# Substitutions in a minibinder against a Dictyostelium H protein

A valine on one of the target's helices offers a binder two kinds of contact: a nonpolar side chain to lean against and a backbone to hydrogen-bond with. Around it, the site spreads over neighboring strands and loops. The target is putative glycine cleavage system H protein 3 from Dictyostelium discoideum, and the binder is a helical miniprotein of 63 residues.

Target sequence: MISNFLKSNNIKNNSPFRSFCTRYSESHEWIKFNHRNKTCTLGITKYASDQLKSIVNINLPDLNSTITRKQPFGNIESTKTVADLFSDVDGKAVLLNSDVIVDPTIVSHSPEDKGWLIKMESNDFESFNKMMTKSEYGQFLKDINKSNV

Starting binder: SEKEAKKMSIIIQLIDLMNKLAPNIIKLEKAAAKGDKKAAMRAKAQKRLFKQVQRHLASVLAQ

Computed backbone of the complex, before any changes:
């Protein structure tokens, strides 16, 4: 760009306005929402991935199934525990990441990029806007670490 | 039509998943036969999923 615009206007961060943003849930999922085409991508955070350790199996919903806010839609099995998966937005599952189903270690190594789990069609912008920003999630993690004994 | 396009998208994704699962199940079964207990657990789970995907595909094709 963008650098020419920054020079003339003395703006430190001239990021173009986005077609998507990422927000975080208290159950440690991230959602990256594309407002232009009303789709979003969902995965688990690095914190959640680190807590799970050795992932054995990932159970995702059926294609074209309805995903309801605050209801578990799937789970991740590790050698020690089973963690339910939630979405903080309503939608419909339209794409599953077949690579992570076949090789769950992708989630362990790249949870917030290649380790995405599902893509959804969704227009639930209201619920998405109530999710935590990256900064708020960072503070949330600090808060739960203080209360863990 | 829109219905037919969505149906085709589902069929393509189910076939893609089966095509990825089948060779990985074989690989996991070979590792399990050599005593890898984690591979045995994963093979069992992926065989179960493969059957579920087969049933889903059959259902979609019958529509």
């Amino acid at each position: 760009m963008i650098s020419n615009f920054l020079k003339s206007n003395n703006i430190k961060n001239n990021s173009p306005f986005r077609s998507f943003c990422t927000r975080y849930s208290e159950s440690h999922e991230w959602i990256k929402f594309n407002h232009r085409n009303k789709t979003c991508t969902l995965g688990i955070t690095k914190y959640a991935s680190d807590q799970l350790k050795s992932i054995v199996n990932i159970n995702l919903p059926d294609l074209n199934s309805t995903i309801t806010r605050k209801q578990p839609f799937g789970n991740i099995e590790s050698t020690k525990t089973v963690a339910d998966l939630f979405s903080d937005v309503d939608g419909k599952a339209v794409l599953l990441n077949s690579d992570v189903i076949v090789d769950p270690t992708i989630v362990s190594h790249s949870p917030e990029d290649k380790g995405w789990l599902i893509k959804m069609e969704s227009n639930d912008f209201e619920s998405f806007n109530k999710m935590m920003t990256k900064s708020e999630y960072g503070q949330f993690l600090k808060d739960i670490n203080k209360s863990n004994v | 039509s829109e219905k037919e396009a969505k149906k085709m998208s589902i069929i393509i994704q189910l076939i893609d998943l089966m095509n990825k699962l089948a060779p990985n199940i074989i690989k996991l079964e070979k590792a399990a036969a050599k005593g890898d207990k984690k591979a045995a657990m994963r093979a069992k789970a992926q065989k179960r999923l493969f059957k579920q995907v087969q049933r889903h595909l059959a259902s979609v094709l019958a529509q």

That valine is Val102. At the start, the binder's first helix runs from target Lys92 and Asn64 past Leu63 to Ser98, Ile101 and Val102. Its second helix meets target Ser54, Val56 and Asn57 and also reaches Ile101 and Val102.

All structures and outcomes here are computed predictions, with no measured affinity behind them. Each trial alters the best binder so far, called the parent sequence, and is compared with it.

## Trial 1: K6R

Binder Lys6, on the first helix, sits near the like charge of target Lys92. What is the verdict on K6R?

Result: Beneficial, by prediction, and K6R is carried forward. Arg6 remains near target Lys92 but forms a salt bridge with Glu121, which plausibly offsets the repulsion.

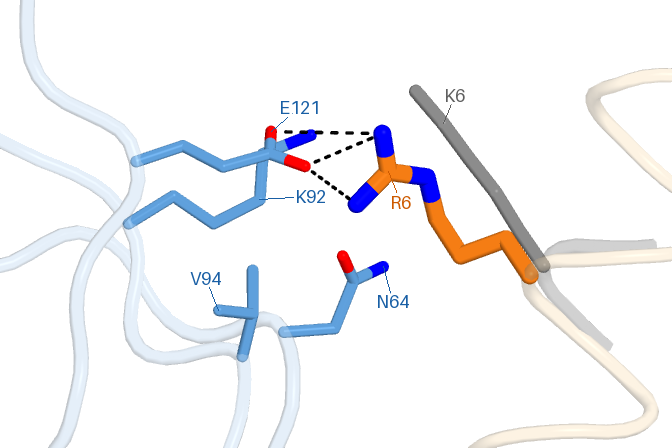
K6R beside target Lys92 and Glu121, with the old side chain gray, the new one orange and target residues blue. Throughout, dashed lines are the polar contacts of just the one model drawn; a bond that most other predictions lack is treated as absent in the text.

## Trial 2: L17Y

Leu17, on the binder's first helix, rests against target Ser98 and Ile101. Suppose tyrosine takes its place: would that be an upgrade for binding?

Result: No, a large predicted downgrade. The binder cannot be placed confidently, so its new contacts are unknown. The ring may be too bulky for the space leucine fills.

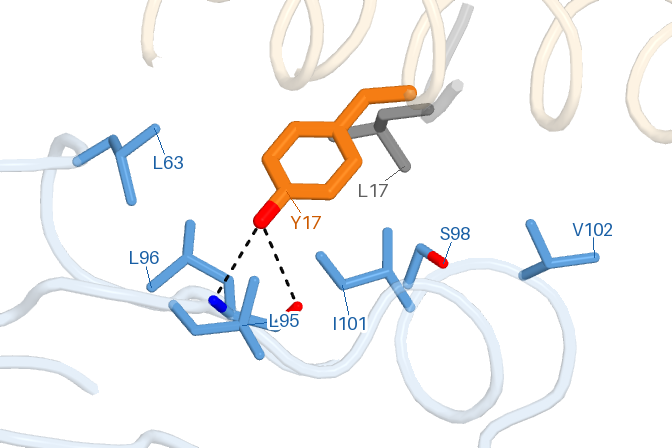
L17Y with target Leu63, Ser98, Ile101 and Val102.

## Trial 3: R6Y

Binder Arg6 pairs with target Glu121, close to Lys92. True or false: the R6Y variant binds less tightly than the parent sequence?

Result: True, it is predicted to bind far less tightly. Tyr6 gives up the salt bridge and instead touches and hydrogen-bonds to target Asn64. Accommodating the ring there may disturb the helix's fit, though the contacts alone do not explain so large a drop.

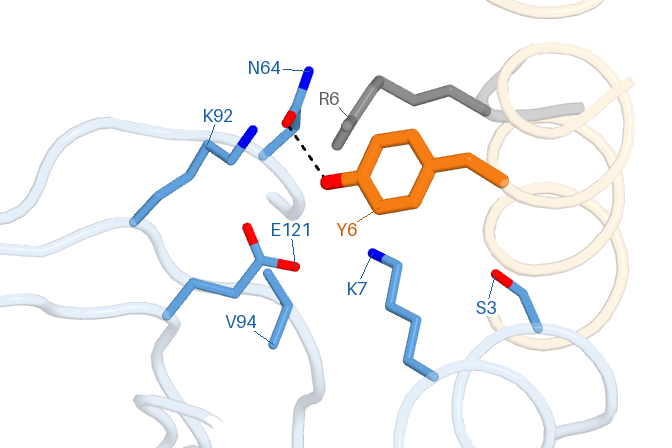
R6Y with target Asn64, Lys92 and Glu121.

## Trial 4: M18L+Q46N

Binder Met18, on the first helix, has no lasting target contact. Gln46, on the second, hydrogen-bonds to the backbone of target Ile101 and Val102. What happens to binding with M18L+Q46N?

Result: Predicted binding deteriorates sharply. Leu18 likewise makes no lasting contact, and Asn46 only grazes target Ile101. Binder His56 gains contact with target Asp62, but binder Gln13 loses a hydrogen bond to the target's Leu96 backbone, and binder Met41 leaves target Val56. This trial alone cannot apportion the loss between the substitutions.

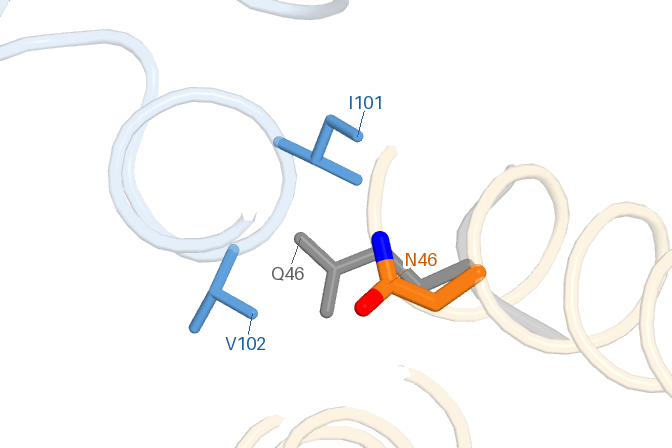
The Q46N substitution with target Ile101 and Val102.

## Trial 5: L17T

The parent sequence still has Leu17 against target Ser98 and Ile101. Does the L17T variant outperform it at binding?

Result: No, it underperforms badly in the prediction, and no reliable arrangement of the complex emerges. Threonine is shorter, more polar and less suited to helices. Together with the tyrosine result, this suggests a spot that fits leucine closely.

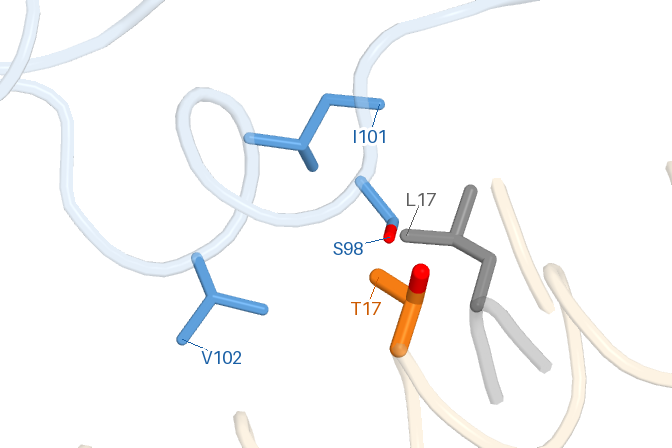
L17T with target Ser98, Ile101 and Val102.

## Trial 6: Q46N

Binder Gln46 bonds to the backbone of target Ile101 and Val102. How does Q46N alone alter the interaction?

Result: The modelled interaction is greatly diminished. Asn46 scarcely reaches target Ile101, and binder Gln13 again loses its bond to target Leu96. One methylene shorter, the amide probably falls short of its partners and offers little packing in exchange. Q46N is therefore enough to account for the loss in trial 4.

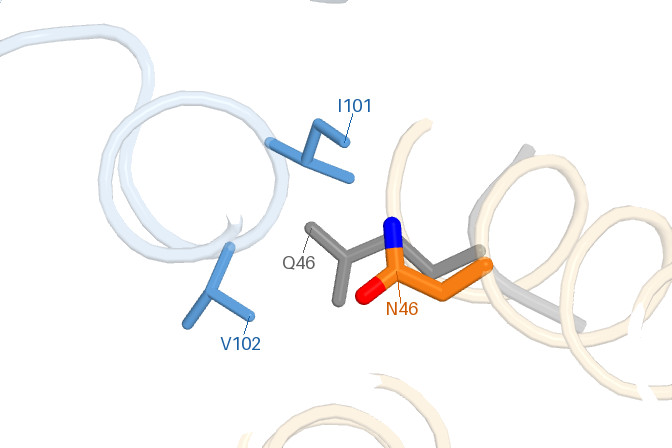
Q46N with target Ile101 and Val102.

## Trial 7: I10R

Ile10, on the binder's first helix, lies against target Leu63 and Asn64. What is the verdict on I10R?

Result: Strongly detrimental, as computed. The placement is too uncertain to read contacts from. A long, charged side chain is probably a poor replacement for compact nonpolar packing beside target Leu63.

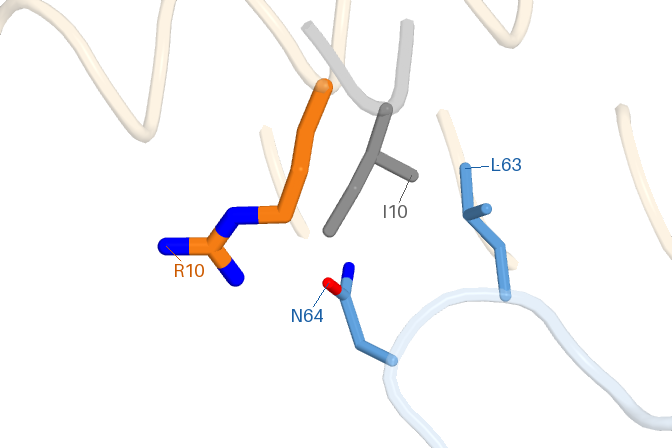
I10R with target Leu63 and Asn64.

## Trial 8: L49T

Leu49, on the binder's second helix, only brushes target Ile101. Would swapping in threonine be an upgrade for binding?

Result: Yes, a predicted upgrade, and L49T joins the parent sequence. Thr49 lightly touches target Asn57, Asn59 and Ile101. Binder Arg48 gains a salt bridge to target Glu77, and binder His56 settles against target Asp62. Hydrogen bonds from binder Gln13 and Asp16 to target Leu96 and Ser98, respectively, disappear. A smaller, polar side chain may suit the two asparagines and let the second helix seat better.

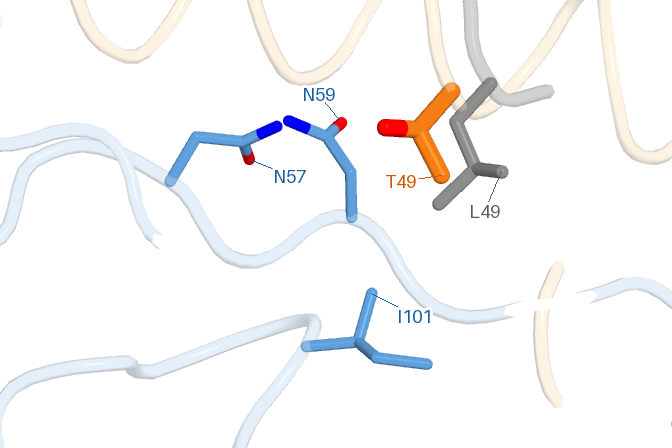
L49T with target Asn57, Asn59 and Ile101.

## Trial 9: R42Q

Arg42, on the binder's second helix, leans on target Val56 and hydrogen-bonds to the backbone of target Val102. True or false: the R42Q variant binds less tightly than the parent sequence?

Result: False; predicted binding is roughly equal, and the parent sequence stands. Gln42 keeps the contact with target Val56 without the hydrogen bond, suggesting that this bond adds little.

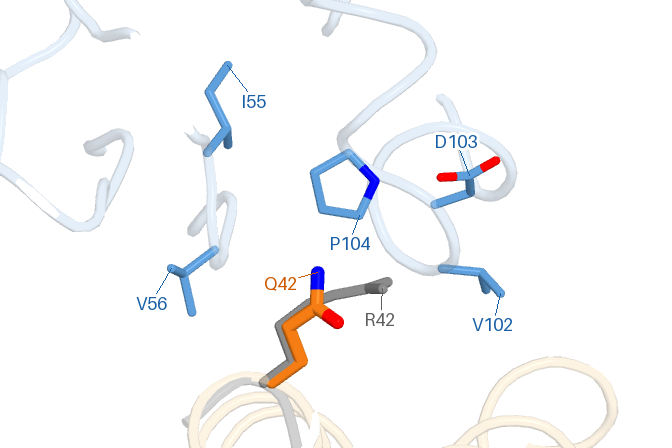
R42Q with target Val56 and Val102.

## Trial 10: R42Q+A45G

Binder Arg42 contacts target Val56 and Val102, while binder Ala45, one turn along, sits against target Asn57. What happens to binding with R42Q+A45G?

Result: Predicted binding improves, and both substitutions are carried forward. Gln42 stays on target Val56, and Gly45 just grazes target Asn57. New hydrogen bonds link the binder's Met41 backbone to target Asn57, binder Arg48 to target Asn59, and binder Gln52 to the target's Leu60 backbone.

Since R42Q alone is neutral, the gain points to A45G, by itself or in partnership. Glycine usually costs helix stability, but removing a methyl group here may let the helix approach the target more closely.

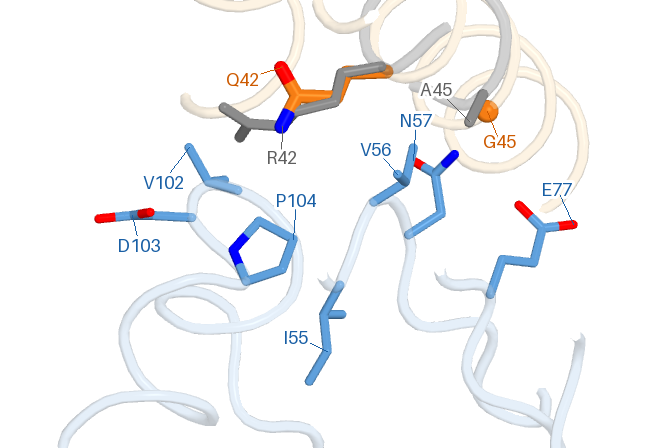
R42Q+A45G with target Val56, Asn57 and Val102.

## Trial 11: R6V

Binder Arg6 still bridges to target Glu121 near Lys92. Does the R6V variant outperform the parent sequence?

Result: No, they perform alike in the prediction, so Arg6 stays. Val6 has no persistent target contact. Removing an attraction and a repulsion together may roughly cancel, and valine lacks tyrosine's bulk.

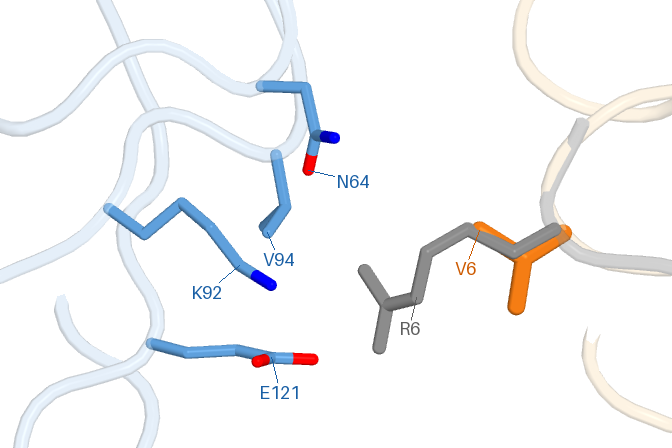
R6V with target Lys92 and Glu121.

## Trial 12: D36S

Asp36 lies in a binder loop, without any stable target contact. How does D36S alter the interaction?

Result: It leaves the computed interaction essentially unaltered and is not kept. Ser36 does not engage the target either, which probably explains why losing the charge matters little.

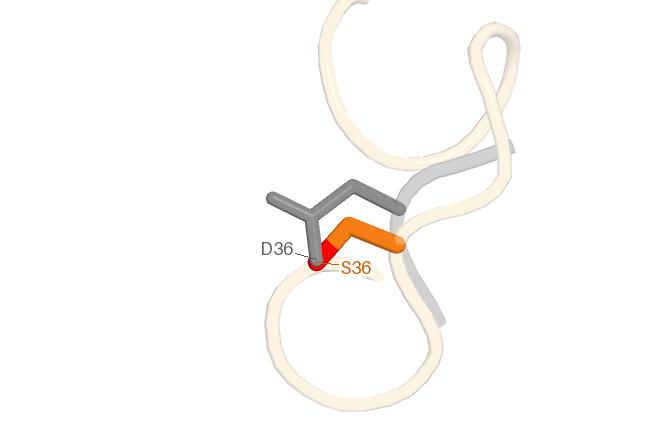
D36S, with no target residue near enough to draw.

## Trial 13: H56R

His56, on the binder's second helix, lies against target Asp62 and Leu63 and hydrogen-bonds to the latter's backbone. What is the verdict on H56R?

Result: Neutral, by prediction, and His56 stays. Arg56 keeps the backbone bond but loses the packing. Binder Gln13 and Asp16 regain their bonds to target Leu96 and Ser98, while binder Gln52 loses its bonds to target Leu60 and Asp62. The gains and losses appear to balance.

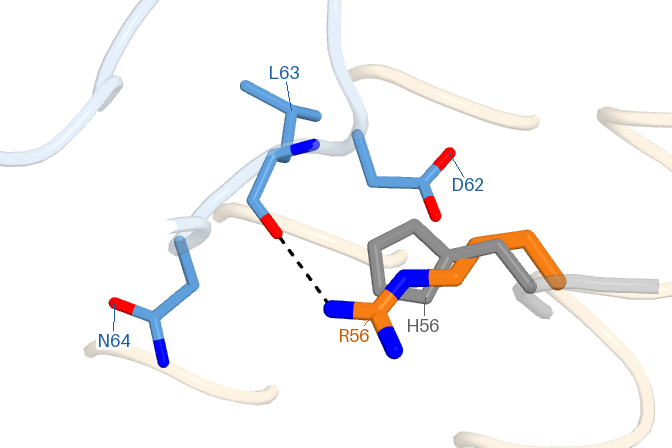
H56R with target Asp62, Leu63 and Asn64.

## Trial 14: Q52R

Gln52, on the binder's second helix, hydrogen-bonds to target Asp62 and the backbone of target Leu60. Suppose arginine replaces it: would that be an upgrade?

Result: No, the prediction is more of a wash, and Gln52 remains. Arg52 trades those bonds for a salt bridge with target Asp62, apparently of similar worth.

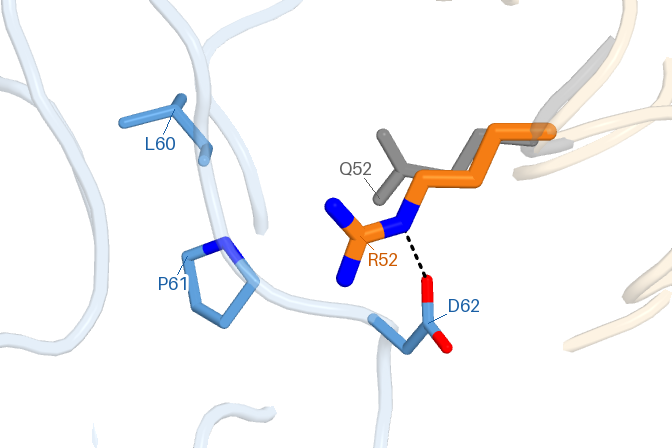
Q52R with target Leu60, Pro61 and Asp62.

## Trial 15: Q46L

Binder Gln46 still hydrogen-bonds to the backbone of target Ile101 and Val102. True or false: the Q46L variant binds less tightly than the parent sequence?

Result: False; modelled binding is about equal, and Gln46 is retained. Leu46 nestles against target Ile101, while binder His56 loses its packing against target Leu63. Nonpolar contact seems able to replace the hydrogen bonds, whereas asparagine, in an earlier parent sequence, supplies neither well.

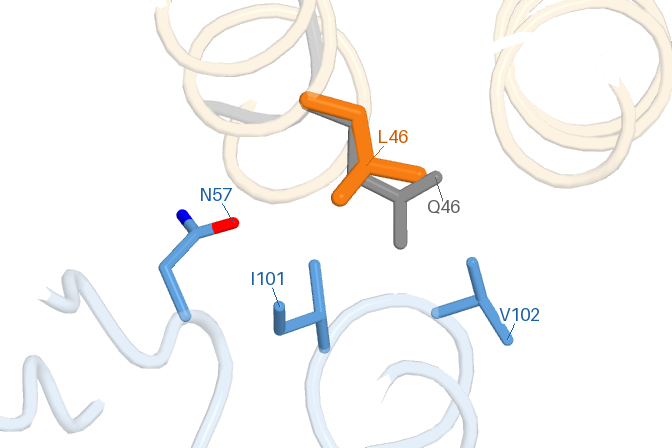
Q46L with target Asn57, Ile101 and Val102.

## Trial 16: Q13M

Gln13, on the binder's first helix, lies across target Leu63 and Leu95. What happens to binding with Q13M?

Result: Binding is expected to stay level, and the substitution is not adopted. Met13 contacts only target Leu63. Its greater hydrophobicity may make up for the narrower contact.

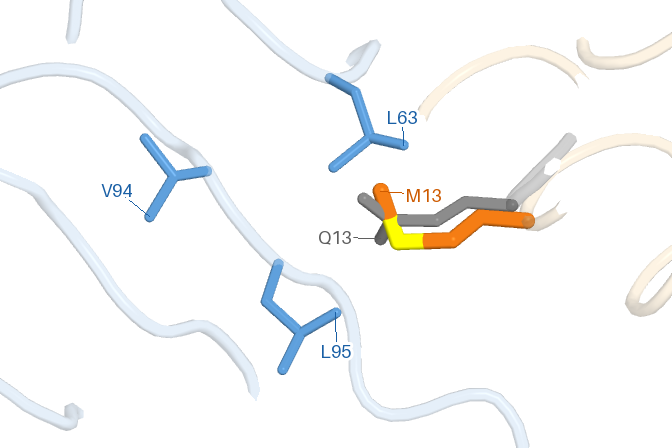
Q13M with target Leu63, Val94 and Leu95.

## Trial 17: R48L

Arg48, on the binder's second helix, hydrogen-bonds to target Asn59 and forms a salt bridge with target Glu77. Does the R48L variant outperform the parent sequence?

Result: No, they are predicted to perform alike, and Arg48 stays. Leu48 has no lasting target contact. The lost polar pairings may be worth little because water competes for the same groups.

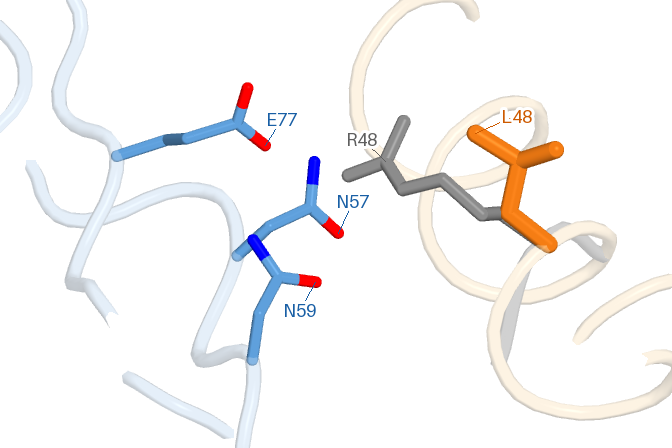
R48L with target Asn57, Asn59 and Glu77.

## Trial 18: Q42S

Binder Gln42 rests on target Val56. How does Q42S alter the interaction?

Result: The predicted interaction is about unchanged, so Gln42 remains. Ser42 hydrogen-bonds to the backbone of target Val56, and binder Lys38 and Met41 gain contact with target Thr79. These additions may compensate for the lost packing.

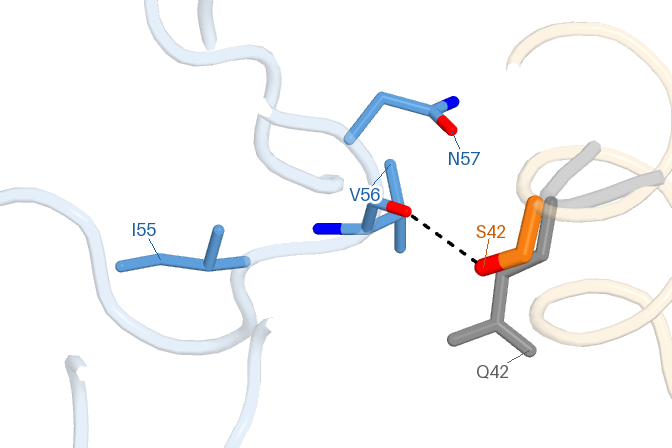
Q42S with target Ile55, Val56 and Asn57.

## Trial 19: Q42Y

The parent sequence again offers Gln42 against target Val56. What is the verdict on Q42Y?

Result: Strongly detrimental, as modelled, and it is not kept. Tyr42 still touches target Val56, but binder Lys38, Met41 and Gln46 lose their hydrogen bonds to target Ser54, Asn57 and Ile101, respectively. Binder Gln46 does gain packing against target Val102. The rigid ring probably wedges the second helix out of position.

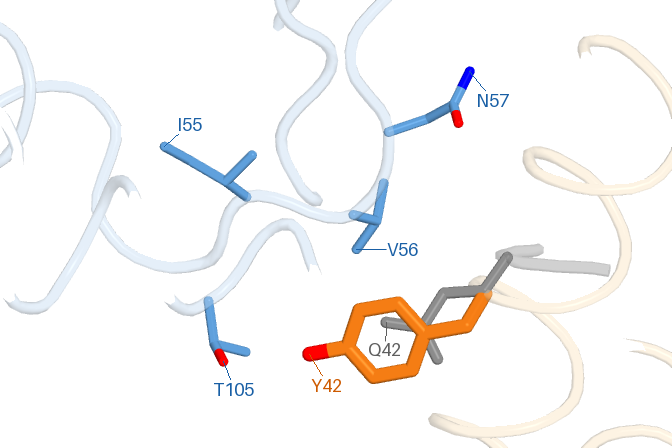
Q42Y with target Ile55, Val56, Asn57 and Thr105.

## K6R+R42Q+A45G+L49T

The best design of the series comes from trial 10 and is predicted to bind far better than the start, with a confidently modelled interface.

Final binder: SEKEARKMSIIIQLIDLMNKLAPNIIKLEKAAAKGDKKAAMQAKGQKRTFKQVQRHLASVLAQ

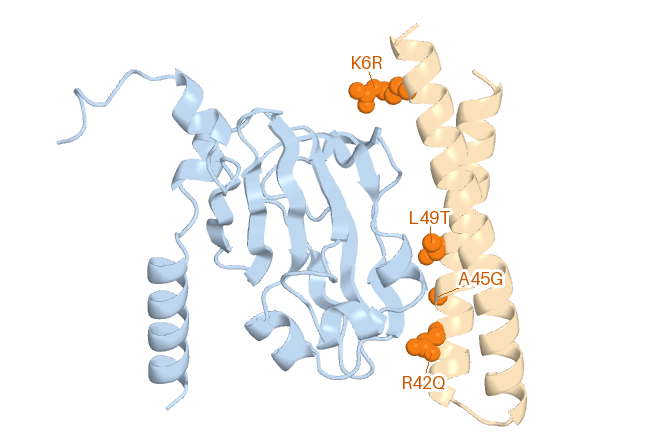
The whole final complex, with the target pale blue, the binder pale orange and side chains that differ from the start as orange spheres.

## What this target wants from a binder

On the binder's first helix, the predictions favor medium-sized nonpolar side chains: Ile10 against target Leu63 and Asn64, and Leu17 against target Ser98 and Ile101. Binder Lys20, Leu21 and Asn24 extend the interface over target Ser98 and Val102, though no trial tests them. At binder position 6, arginine is favored over lysine, and valine does about as well as arginine.

On the second helix, the predictions favor a residue at 46 that engages target Ile101, through either glutamine's hydrogen bonds or leucine's packing. They also favor small residues facing target Asn57: Thr49, and Gly45 as tested alongside Gln42. Binder positions 13, 36, 48, 52 and 56 each tolerate the one substitution tried, so a visible contact is not always a necessary one.

The predictions disfavor tyrosine at binder positions 6, 17 and 42, arginine at 10, threonine at 17 and asparagine at 46. Overall, a close fit of both helices appears to matter more than any single salt bridge.